The target was the ribosomal processing cysteine protease Prp from Eubacteriales.

Target sequence (its residues carry no prefix): MTQITELYRDNELIGFRVGGHANYSIPGRDIVCAAISALTINTINSIGELSDAEMEIQEGLNGNIQYCVVSKPDIITHTLLKAALIGYKNIAEQYPENVSIVERR

Starting antibody Fv (heavy chain H: and light chain L:, each numbered sequentially): VH: EVQLVESGGGLVQPGGSLRLSCAASGFILFFYVIHWVRQAPGKGLEWVAYIHPNYAEIDYADSVKGRFTISADTSKNTAYLQMNSLRAEDTAVYYCSRARGNRKHPGYFIYWGQGTLVTVSS VL: DIQMTQSPSSLSASVGDRVTITCRASQAIDDELAWYQQKPGKAPKLLIYAADSLRSGVPSRFSGSGSGTDFTLTISSLQPEDFATYYCQSTYGTITFGQGTKVEIK

The two are predicted to dock like this:
């Protein structure tokens, strides 16, 4: 199961942790991992190209990727992070046995 | 902790070759611009090359074009500078540096390694 | 290529003095300029980016100003730990450093 964790600073969404990559050989899981990866990379690239935000993009435990805005968020970064959340939630709704979303306060 | 560790420097004769490594930790190198910057003894800073692995972007200073090749192995989180046809004027401490951000701010050198000395002498 | 000319090449000042270093670009570079501090035997440290933006963790006595071709780094009250060489750097088109300004504490 892939776990997507919402990351907050001062009650503002600033990023995500994307991980939990056990059993990647399951056929439906390969498609889900590809969708999550495409959304994640597109979100990182979009924030970098469309905003002045500074990001930290790190490998977490068990090969997780964590990406966070470390500068002061603006309307562009808020919008792109919320769009990513909408995308992650849609994937989790379609594949609830493969993807879960966790809010971290 | 963001860290960059250079290695591979040493003494080499003119016309020789060396490969420098920049081992990165604390961040995913794929998403960042990595630069090489050199400083000849007692002299100022000179930019050498950069690579942005995510966008497959590479560029070189005119002084090293055709002789130096920058690359990255994202599976090892490491950048490399292959230096061929070395000249005495290539003698310098070579630093690798991570840029501040991704594509929009490619040239602000926020993190630096300790440097590795390359000496080109007969 | 863009050439970056710093002035002065060196200066001596007392603790508490206001120090000003200038950097001139050979052509307009908008605000695409950074300032670095380098102490002997150490790698450079980014102080200012985008001409006037202070890097997190850099003391507020450092400030940058300017746009286009003329840029200034100011140290409002020089401290003993500010003994160093300072470099400006353009990222507009090509990446080019100034020749450096050595600041010595009396």
């Amino acid at each position: 199961m892939t776990q997507i964790t919402e990351l907050y600073r001062d009650n503002e969404l600033i990023g995500f942790r994307v991980g939990g990559h056990a059993n990647y050989s399951i056929p439906g899981r390969d498609i889900v991992c590809a969708a999550i990866s495409a959304l994640t990379i597109n979100t990182i690239n979009s924030i970098g190209e469309l905003s002045d935000a500074e990001m930290e993009i790190q490998e977490g435990l068990n090969g997780n990727i964590q990406y966070c805005v470390v500068s002061k968020p603006d309307i562009i970064t808020h919008t792109l992070l919320k769009a990513a959340l909408i995308g992650y939630k849609n994937i989790a709704e379609q594949y609830p046995e493969n993807v879960s979303i966790v809010e971290r306060r | 902790e963001v860290q960059l560790v250079e290695s591979g420097g040493g003494l080499v004769q003119p016309g020789g070759s060396l490969r420098l490594s920049c081992a990165a930790s604390g961040f995913i190198l794929f998403f960042y611009v990595i630069h090489w910057v050199r400083q000849a003894p007692g002299k100022g800073l000179e930019w050498v090359a950069y690579i942005h692995p995510n966008y497959a972007e590479i560029d070189y200073a005119d002084s090293v074009k055709g002789r130096f090749t920058i690359s990255a192995d994202t599976s090892k989180n490491t950048a490399y500078l292959q230096m061929n046809s070395l000249r005495a004027e290539d003698t310098a401490v070579y630093y690798c540096s991570r840029a501040r951000g991704n594509r929009k701010h490619p040239g602000y050198f926020i993190y630096w390694g300790q440097g590795t000395l390359v000496t080109v002498s007969s | 290529d863009i050439q970056m000319t710093q002035s002065p090449s060196s200066l001596s000042a007392s603790v508490g003095d206001r120090v000003t270093i200038t950097c001139r670009a050979s052509q307009a570079i908008d605000d695409e300029l950074a300032w670095y501090q380098q102490k002997p035997g150490k790698a450079p440290k980014l102080l200012i980016y985008a001409a006037d933006s202070l890097r997190s963790g850099v003391p507020s006595r450092f400030s940058g100003s300017g746009s286009g071709t003329d840029f200034t780094l100011t140290i409002s009250s020089l401290q003993p730990e500010d003994f160093a060489t300072y470099y400006c750097q353009s990222t507009y088109g090509t990446i080019t450093f100034g020749q450096g300004t050595k600041v010595e504490i009396k």

All structures and changes in binding described here were computed, and none was checked by experiment.

## Variant 1: H:Ile28Phe and H:Tyr55Leu

H:Ile28, in CDR-H1, shared a backbone hydrogen bond with the target's Ile57 and lay against Ile57, Gln58, Glu59 and Ile65. H:Tyr55, in CDR-H2, rested on Glu49 and hydrogen-bonded to it. With phenylalanine and leucine in their places, predicted affinity sank far below the starting design, which remained the running best.

No reliable complex emerged. Leucine cannot make tyrosine's hydrogen bond, and phenylalanine may have crowded the target's strands, but either could have been responsible.

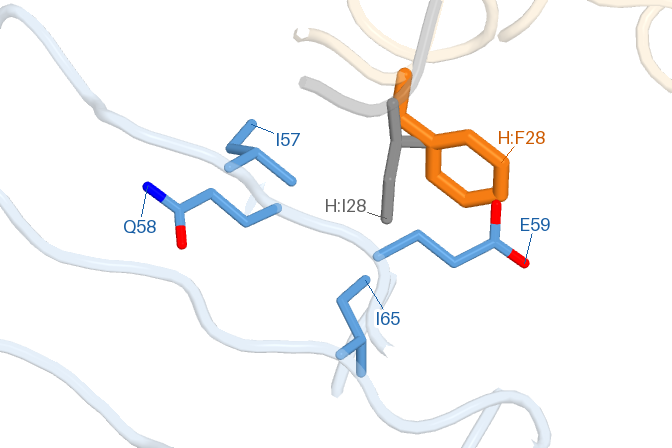
H:Ile28Phe beside Ile57, Gln58, Glu59 and Ile65, with the old side chain gray, the new one orange and target residues blue. Throughout, dashed lines are the polar contacts of just the one model drawn; the text counts only contacts that most of the models share.

## Variant 2: H:Ile28Val and H:Phe31Glu

This variant shortened H:Ile28 and put glutamate in place of H:Phe31, which sat on Ile44, Ile57 and Ile65. These CDR-H1 substitutions greatly weakened modelled binding.

The antibody could not be placed with confidence. A charge among isoleucines would probably be costly, and valine may also have given up packing.

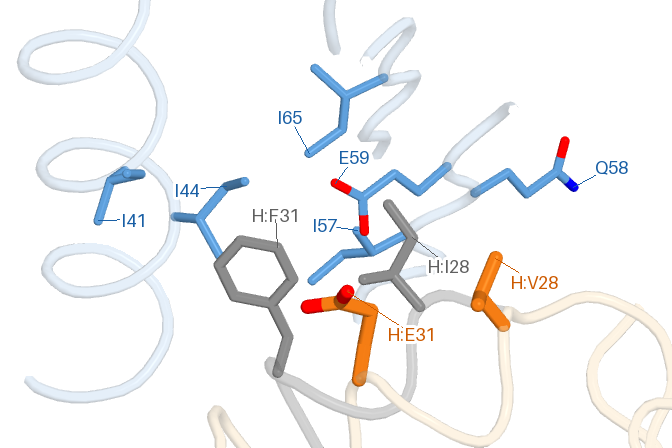
H:Ile28Val and H:Phe31Glu near Ile41, Ile44, Ile57 and Ile65.

## Variant 3: H:Ile28Leu and H:Arg98Asn

H:Ile28, against the strands, became its isomer leucine, while CDR-H3's H:Arg98, salt-bridged to Glu56, became asparagine. The computed verdict was strongly detrimental.

The binding geometry was uncertain. Short, neutral asparagine cannot keep the salt bridge, though leucine's different branching may also have mattered.

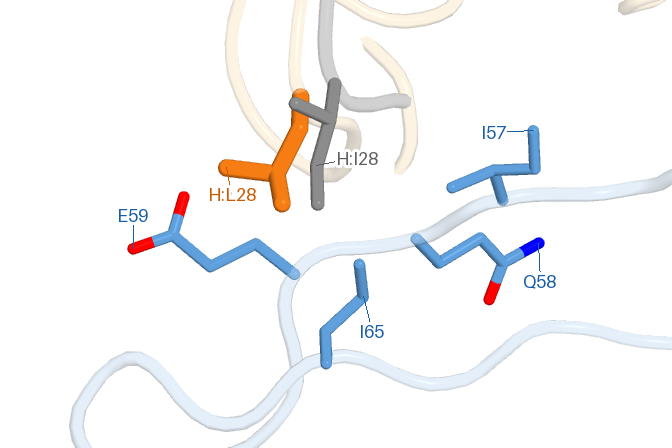
H:Ile28Leu beside Ile57, Gln58, Glu59 and Ile65.

## Variant 4: H:Ile110Met and H:Tyr111His

Late in CDR-H3, H:Ile110 only grazed Glu54, and H:Tyr111 Glu56. On this prediction, methionine and histidine would leave binding about the same, so neither was kept.

Neither new residue held a lasting contact, suggesting that these positions were peripheral. H:Asn102 gained hydrogen bonds to the backbone of Asp52 and Ala53, without evident benefit.

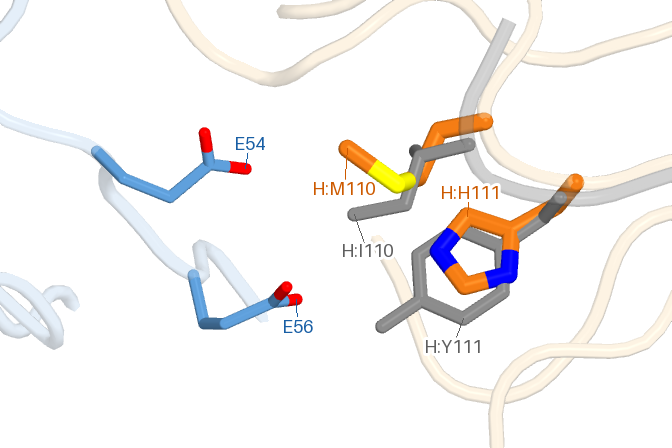
H:Ile110Met and H:Tyr111His near Glu54 and Glu56.

## Variant 5: H:Asn102Asp and H:His105Pro

In CDR-H3, H:Asn102 brushed Ile44 and Gly48, while H:His105 had no consistent partner. With aspartate and proline there, expected affinity fell far below the running best.

No dependable contacts could be read. Aspartate may have been repelled by this acidic surface, or proline may have distorted the loop.

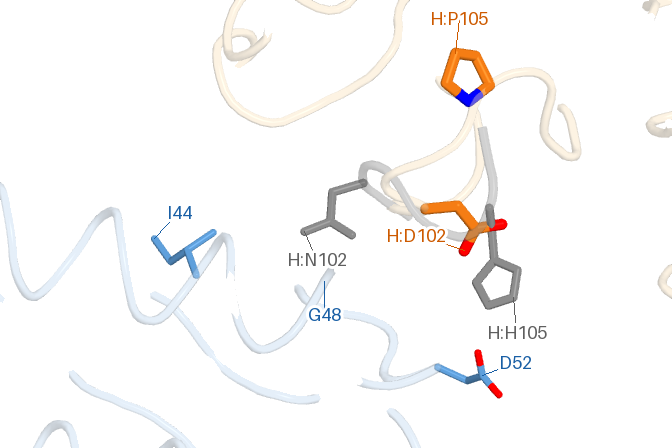
H:Asn102Asp and H:His105Pro with Ile44, Gly48 and Asp52.

## Variant 6: H:Tyr32Phe and H:Arg98Tyr

H:Tyr32, in CDR-H1, leaned on Ile57 and hydrogen-bonded to the backbone of Met55 and Ile57, while H:Arg98 paired with Glu56 between them. Substituting phenylalanine and tyrosine sharply weakened predicted binding.

The model found no convincing arrangement. Losing both a hydroxyl and a positive charge plausibly loosened the hold on this strand.

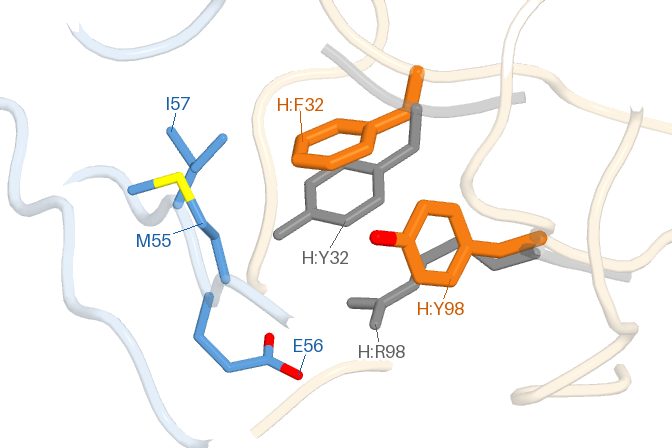
H:Tyr32Phe and H:Arg98Tyr, overlaid on the earlier design's pose, with Met55, Glu56 and Ile57.

## Variant 7: H:Ile28Tyr

H:Ile28, nestled against Ile57, Gln58, Glu59 and Ile65, was changed alone to tyrosine. The calculation judged this highly detrimental.

This substitution was enough to leave the complex unresolved. The site probably suits a compact aliphatic side chain better than a large ring with a polar tip.

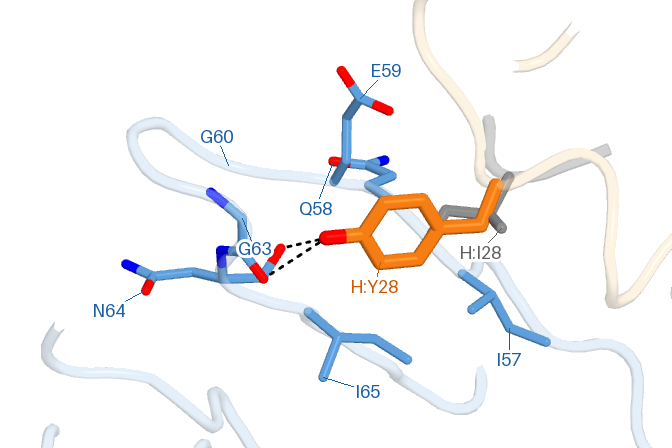
H:Ile28Tyr among Ile57, Gln58, Glu59, Asn64 and Ile65.

## Variant 8: H:Gly101His

H:Gly101, in CDR-H3, had no persistent contact with the target. On this prediction, histidine would make binding stronger, and the variant became the running best.

The new ring settled against Gly48, Met55 and Ile57, probably filling space between helix and strand. Hydrogen bonds to the target's backbone appeared from H:Arg100 to Asp52, H:Asn102 to Ser51 and H:Arg103 to Gly48, although H:Arg100 lost its packing and salt bridge with Glu54.

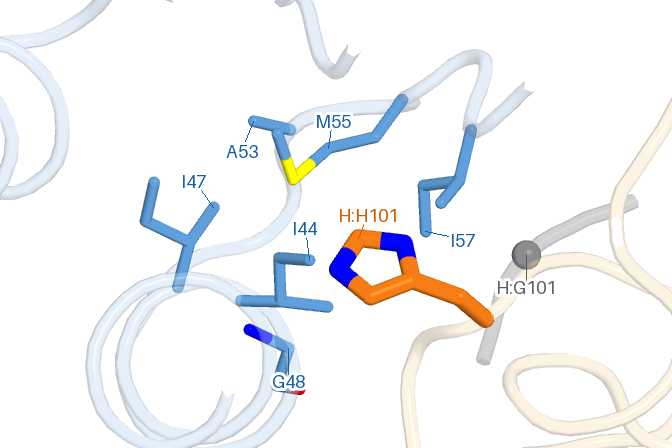
H:Gly101His among Ile44, Gly48, Met55 and Ile57.

## Variant 9: H:Phe31Trp and H:Tyr32Trp

H:Phe31 now touched Ile41 as well as Ile44, Ile57 and Ile65, and H:Tyr32 still bonded to the strand's backbone. With tryptophan at both, computed affinity dropped far below the running best.

No trustworthy structure resulted. The larger rings may not have fitted, and tryptophan lacks tyrosine's hydroxyl.

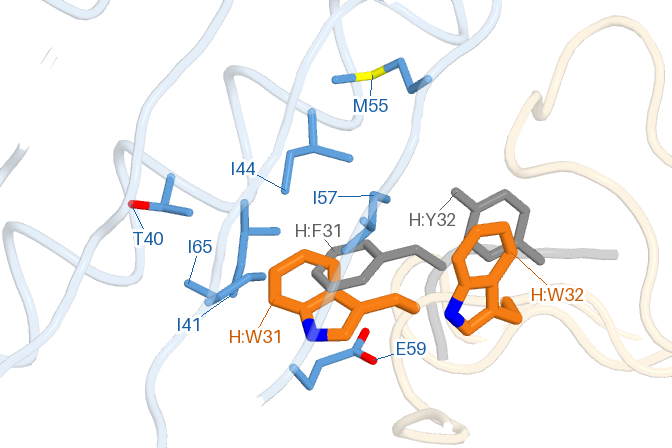
H:Phe31Trp and H:Tyr32Trp near Ile41, Ile44, Met55, Ile57 and Ile65.

## Variant 10: H:Phe31Met and H:Asn102Thr

Methionine replaced H:Phe31 on the isoleucine patch, and threonine replaced H:Asn102, which bonded to the backbone of Ser51. Together they weakened modelled binding.

H:Met31 kept Ile41, Ile44 and Ile57 but missed Ile65, and H:Thr102 packed against Gly48 and bonded to its backbone. H:Arg103 lost its own bond to Gly48 and its packing against Glu49, while H:Tyr55 stopped resting on Asn45. Either thinner hydrophobic coverage or a disturbed hold on the helix could explain the decline.

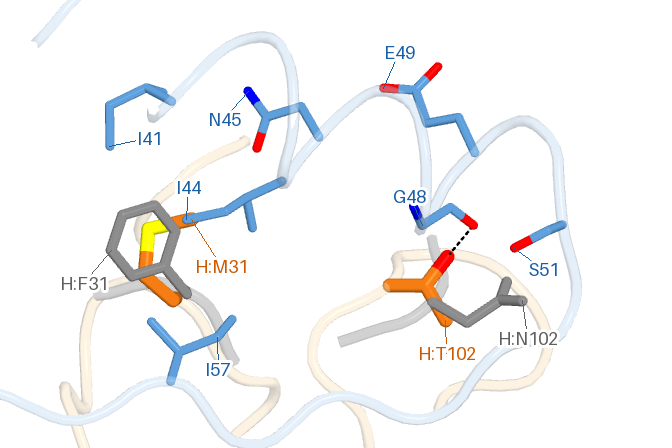
H:Phe31Met and H:Asn102Thr with Ile41, Ile44, Gly48, Ser51 and Ile57.

## Variant 11: H:Arg98Phe and H:Arg103Lys

H:Arg98, the partner of Glu56, became phenylalanine. H:Arg103, which bonded backbone to backbone with Gly48 and lay salt-bridged against Glu49, became lysine. The predicted effect was severely detrimental.

The antibody's placement was doubtful. Lysine keeps its predecessor's charge and phenylalanine does not, making position 98 the likelier cause.

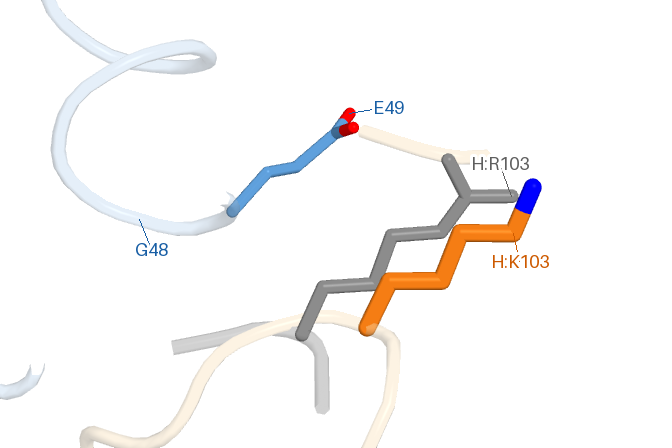
H:Arg103Lys, overlaid on the earlier design's pose, with Gly48 and Glu49.

## Variant 12: H:Arg98Ser

Here H:Arg98 alone was changed, trading the side chain that reached Glu56 for serine. By this prediction, binding would be much weaker.

No credible binding mode remained. The salt bridge was probably an anchor, consistent with the losses in variants carrying asparagine, tyrosine or phenylalanine here.

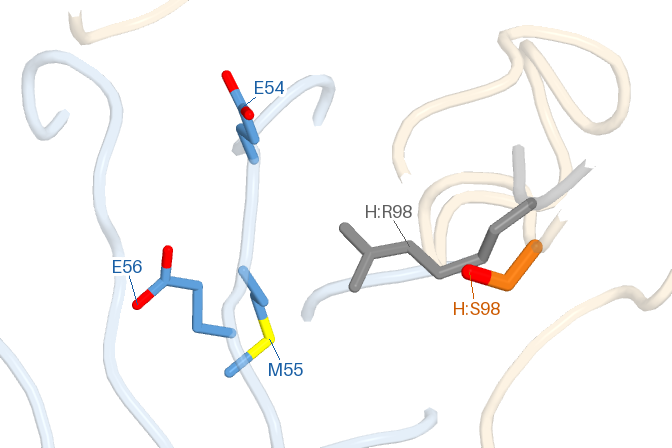
H:Arg98Ser near Glu54, Met55 and Glu56.

## Variant 13: H:Ile28Val and H:Tyr32Arg

H:Ile28 and H:Tyr32 both packed against Ile57 and bonded to its backbone. With valine and arginine instead, predicted affinity fell far short of the running best.

The complex was too uncertain to interpret. Flexible arginine may have been a poor stand-in for a ring that positions its hydrogen-bond donor, and valine offers less surface than isoleucine.

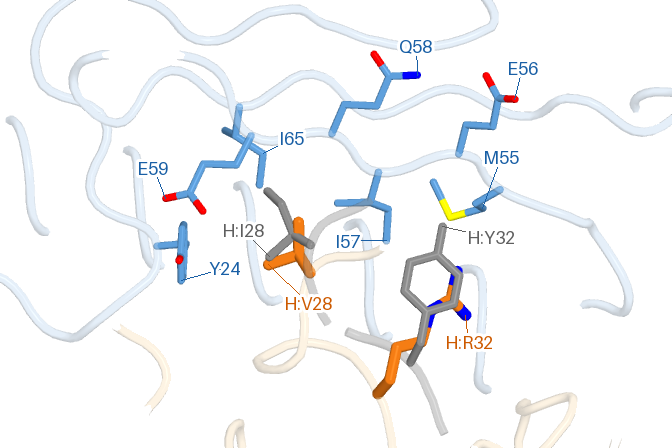
H:Ile28Val and H:Tyr32Arg with Met55, Glu56, Ile57 and Ile65.

## Variant 14: H:Tyr32Val and H:Arg103Lys

Valine replaced H:Tyr32 beside Met55 and Ile57, and lysine replaced H:Arg103 beside Gly48 and Glu49. The pair greatly weakened computed binding.

The model settled on no clear orientation. Valine cannot supply tyrosine's side-chain hydrogen bonds, a plausible cause, although lysine's share was never isolated.

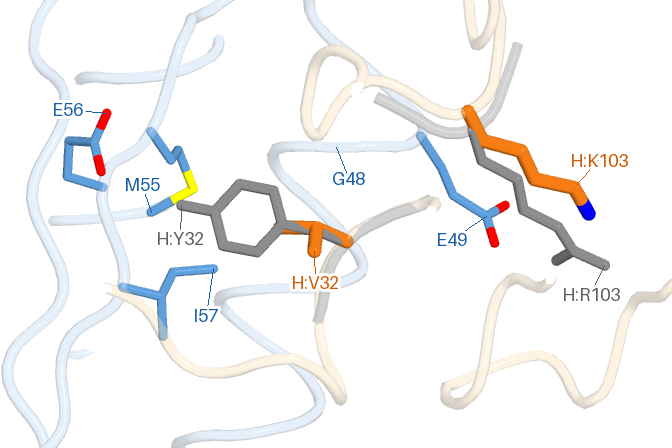
H:Tyr32Val and H:Arg103Lys with Gly48, Glu49, Met55 and Ile57.

## Variant 15: H:His101Val

H:His101, lying against Gly48, Met55 and Ile57, became valine. The modelled verdict was detrimental.

Valine reached only Ile57, and H:Arg100 regained its packing and salt bridge with Glu54 without making up the difference. Like glycine, valine was probably too short to span helix and strand.

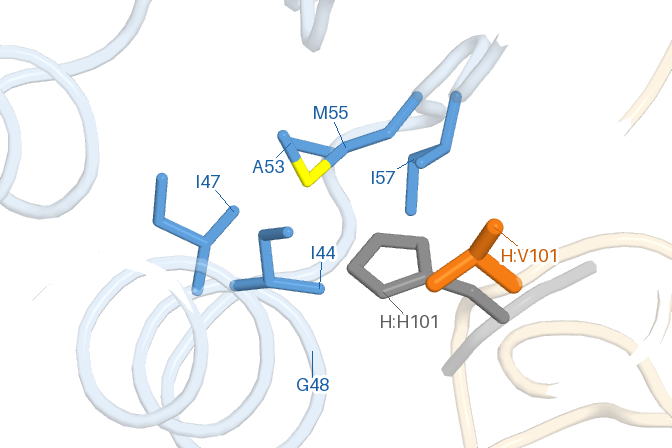
H:His101Val among Ile44, Gly48, Met55 and Ile57.

## Variant 16: H:Arg100Met and H:Lys104Arg

In CDR-H3, H:Arg100 bonded to the backbone of Asp52, while H:Lys104 now only skimmed Glu49 and Asp52. On this prediction, methionine and arginine would make binding much stronger, and both joined the running best.

H:Met100 rested on Glu54. H:Arg104 formed a salt bridge with Asp52, lay against Leu50 and Ser51, and bonded to the Leu50 backbone. H:His101 and H:Asn102 gained hydrogen bonds from their backbones to Glu54, and H:Asn102 another to the Ala53 backbone, though H:Arg103 lost its salt bridge with Glu49. The pair probably seated CDR-H3 better on this acidic loop, where arginine's broad guanidinium can serve both carboxylates and carbonyls.

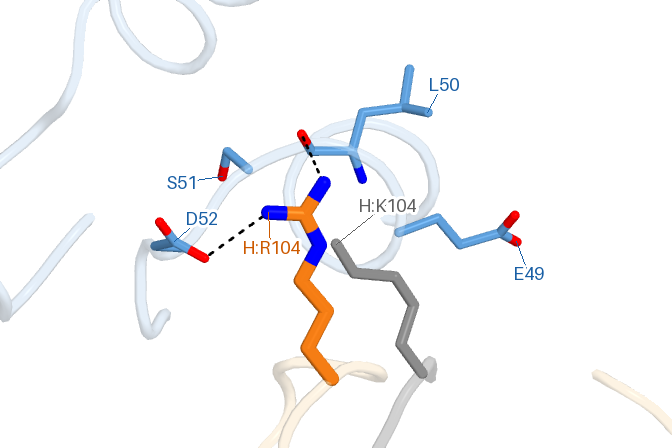
H:Lys104Arg beside Glu49, Leu50, Ser51 and Asp52.

## Variant 17: H:Pro106Glu and L:Thr91Ile

Neither H:Pro106 in CDR-H3 nor L:Thr91 in CDR-L3 touched the target consistently. With glutamate and isoleucine there, expected affinity rose above the running best, and both were carried forward.

The new residues also lacked lasting contacts. H:Arg104 exchanged its Leu50 contacts for hydrogen bonds to the backbone of Glu49 and Ser51, and H:His101 lost one to the Ile44 backbone. An indirect effect on loop shape is possible, but the contacts do not clearly explain the gain.

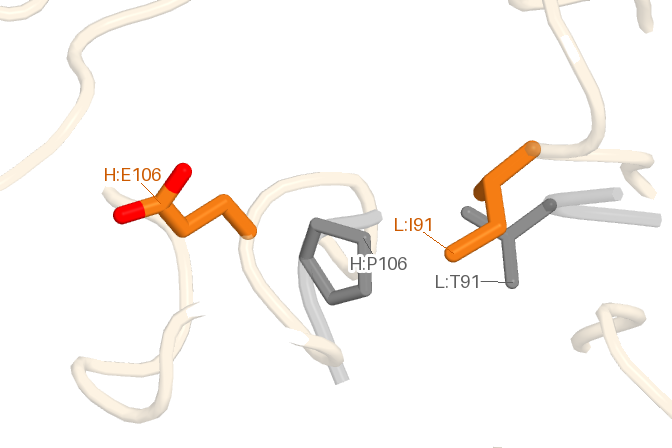
H:Pro106Glu and L:Thr91Ile, with no target residue near enough to draw.

## Variant 18: H:Phe27Trp and H:Tyr32Val

H:Phe27, in glancing contact with Ile57 and Gln58, became tryptophan, and H:Tyr32, bonded to the backbone of Met55 and Ile57, became valine. These CDR-H1 substitutions weakened predicted binding and were not kept.

H:Trp27 stayed just as marginal, and H:Val32 made no stable contact. New hydrogen bonds from H:His101 to the Ile44 backbone and from H:Tyr111 to Glu56 apparently could not offset the missing tyrosine.

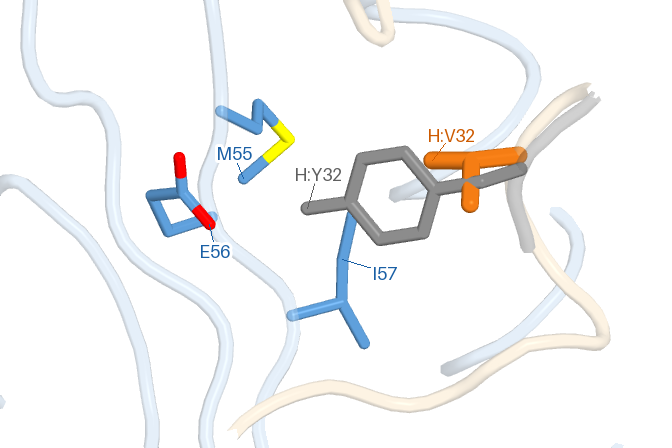
H:Tyr32Val beside Met55, Glu56 and Ile57.

## The overall best

Variant 17 was the overall best, carrying H:Arg100Met, H:Gly101His, H:Lys104Arg, H:Pro106Glu and L:Thr91Ile. Its interface was confidently modelled, and its predicted binding was far better than the starting design's.

Final sequence: VH: EVQLVESGGGLVQPGGSLRLSCAASGFILFFYVIHWVRQAPGKGLEWVAYIHPNYAEIDYADSVKGRFTISADTSKNTAYLQMNSLRAEDTAVYYCSRAMHNRRHEGYFIYWGQGTLVTVSS VL: DIQMTQSPSSLSASVGDRVTITCRASQAIDDELAWYQQKPGKAPKLLIYAADSLRSGVPSRFSGSGSGTDFTLTISSLQPEDFATYYCQSIYGTITFGQGTKVEIK

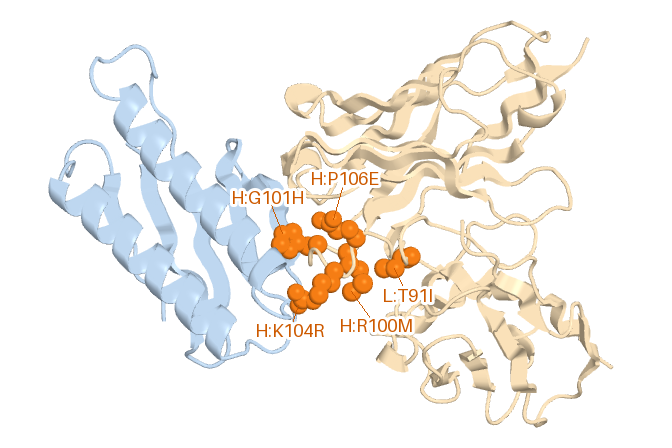
The whole final complex, with the target pale blue, the antibody pale orange and the substituted side chains as orange spheres.

## What the predictions favor

Along the target's strands and the neighbouring isoleucine patch, the predictions favor the original residues: compact H:Ile28, hydrophobic H:Phe31, H:Tyr32 with its hydroxyl for the backbone, and positive H:Arg98 for Glu56. On the helix, polar H:Asn54 and H:Tyr55 supplied hydrogen bonds to Asn45 and Glu49, though neither was tested alone.

The room for improvement lay mainly in CDR-H3. The predictions favor a ring such as histidine at H:101 to span helix and strand, and methionine at H:100 together with arginine at H:104 to engage Glu54 and Asp52. Between them, H:Asn102 and H:Arg103 held the target's backbone. H:Glu106 and L:Ile91 helped as a pair, apparently indirectly.

The clearest things to avoid are removing the charge at H:98, putting tyrosine at H:28 and shrinking H:101. Every variant that altered H:28, H:31 or H:32 was predicted to bind more weakly, even with conservative substitutions, although most of that evidence came from paired changes.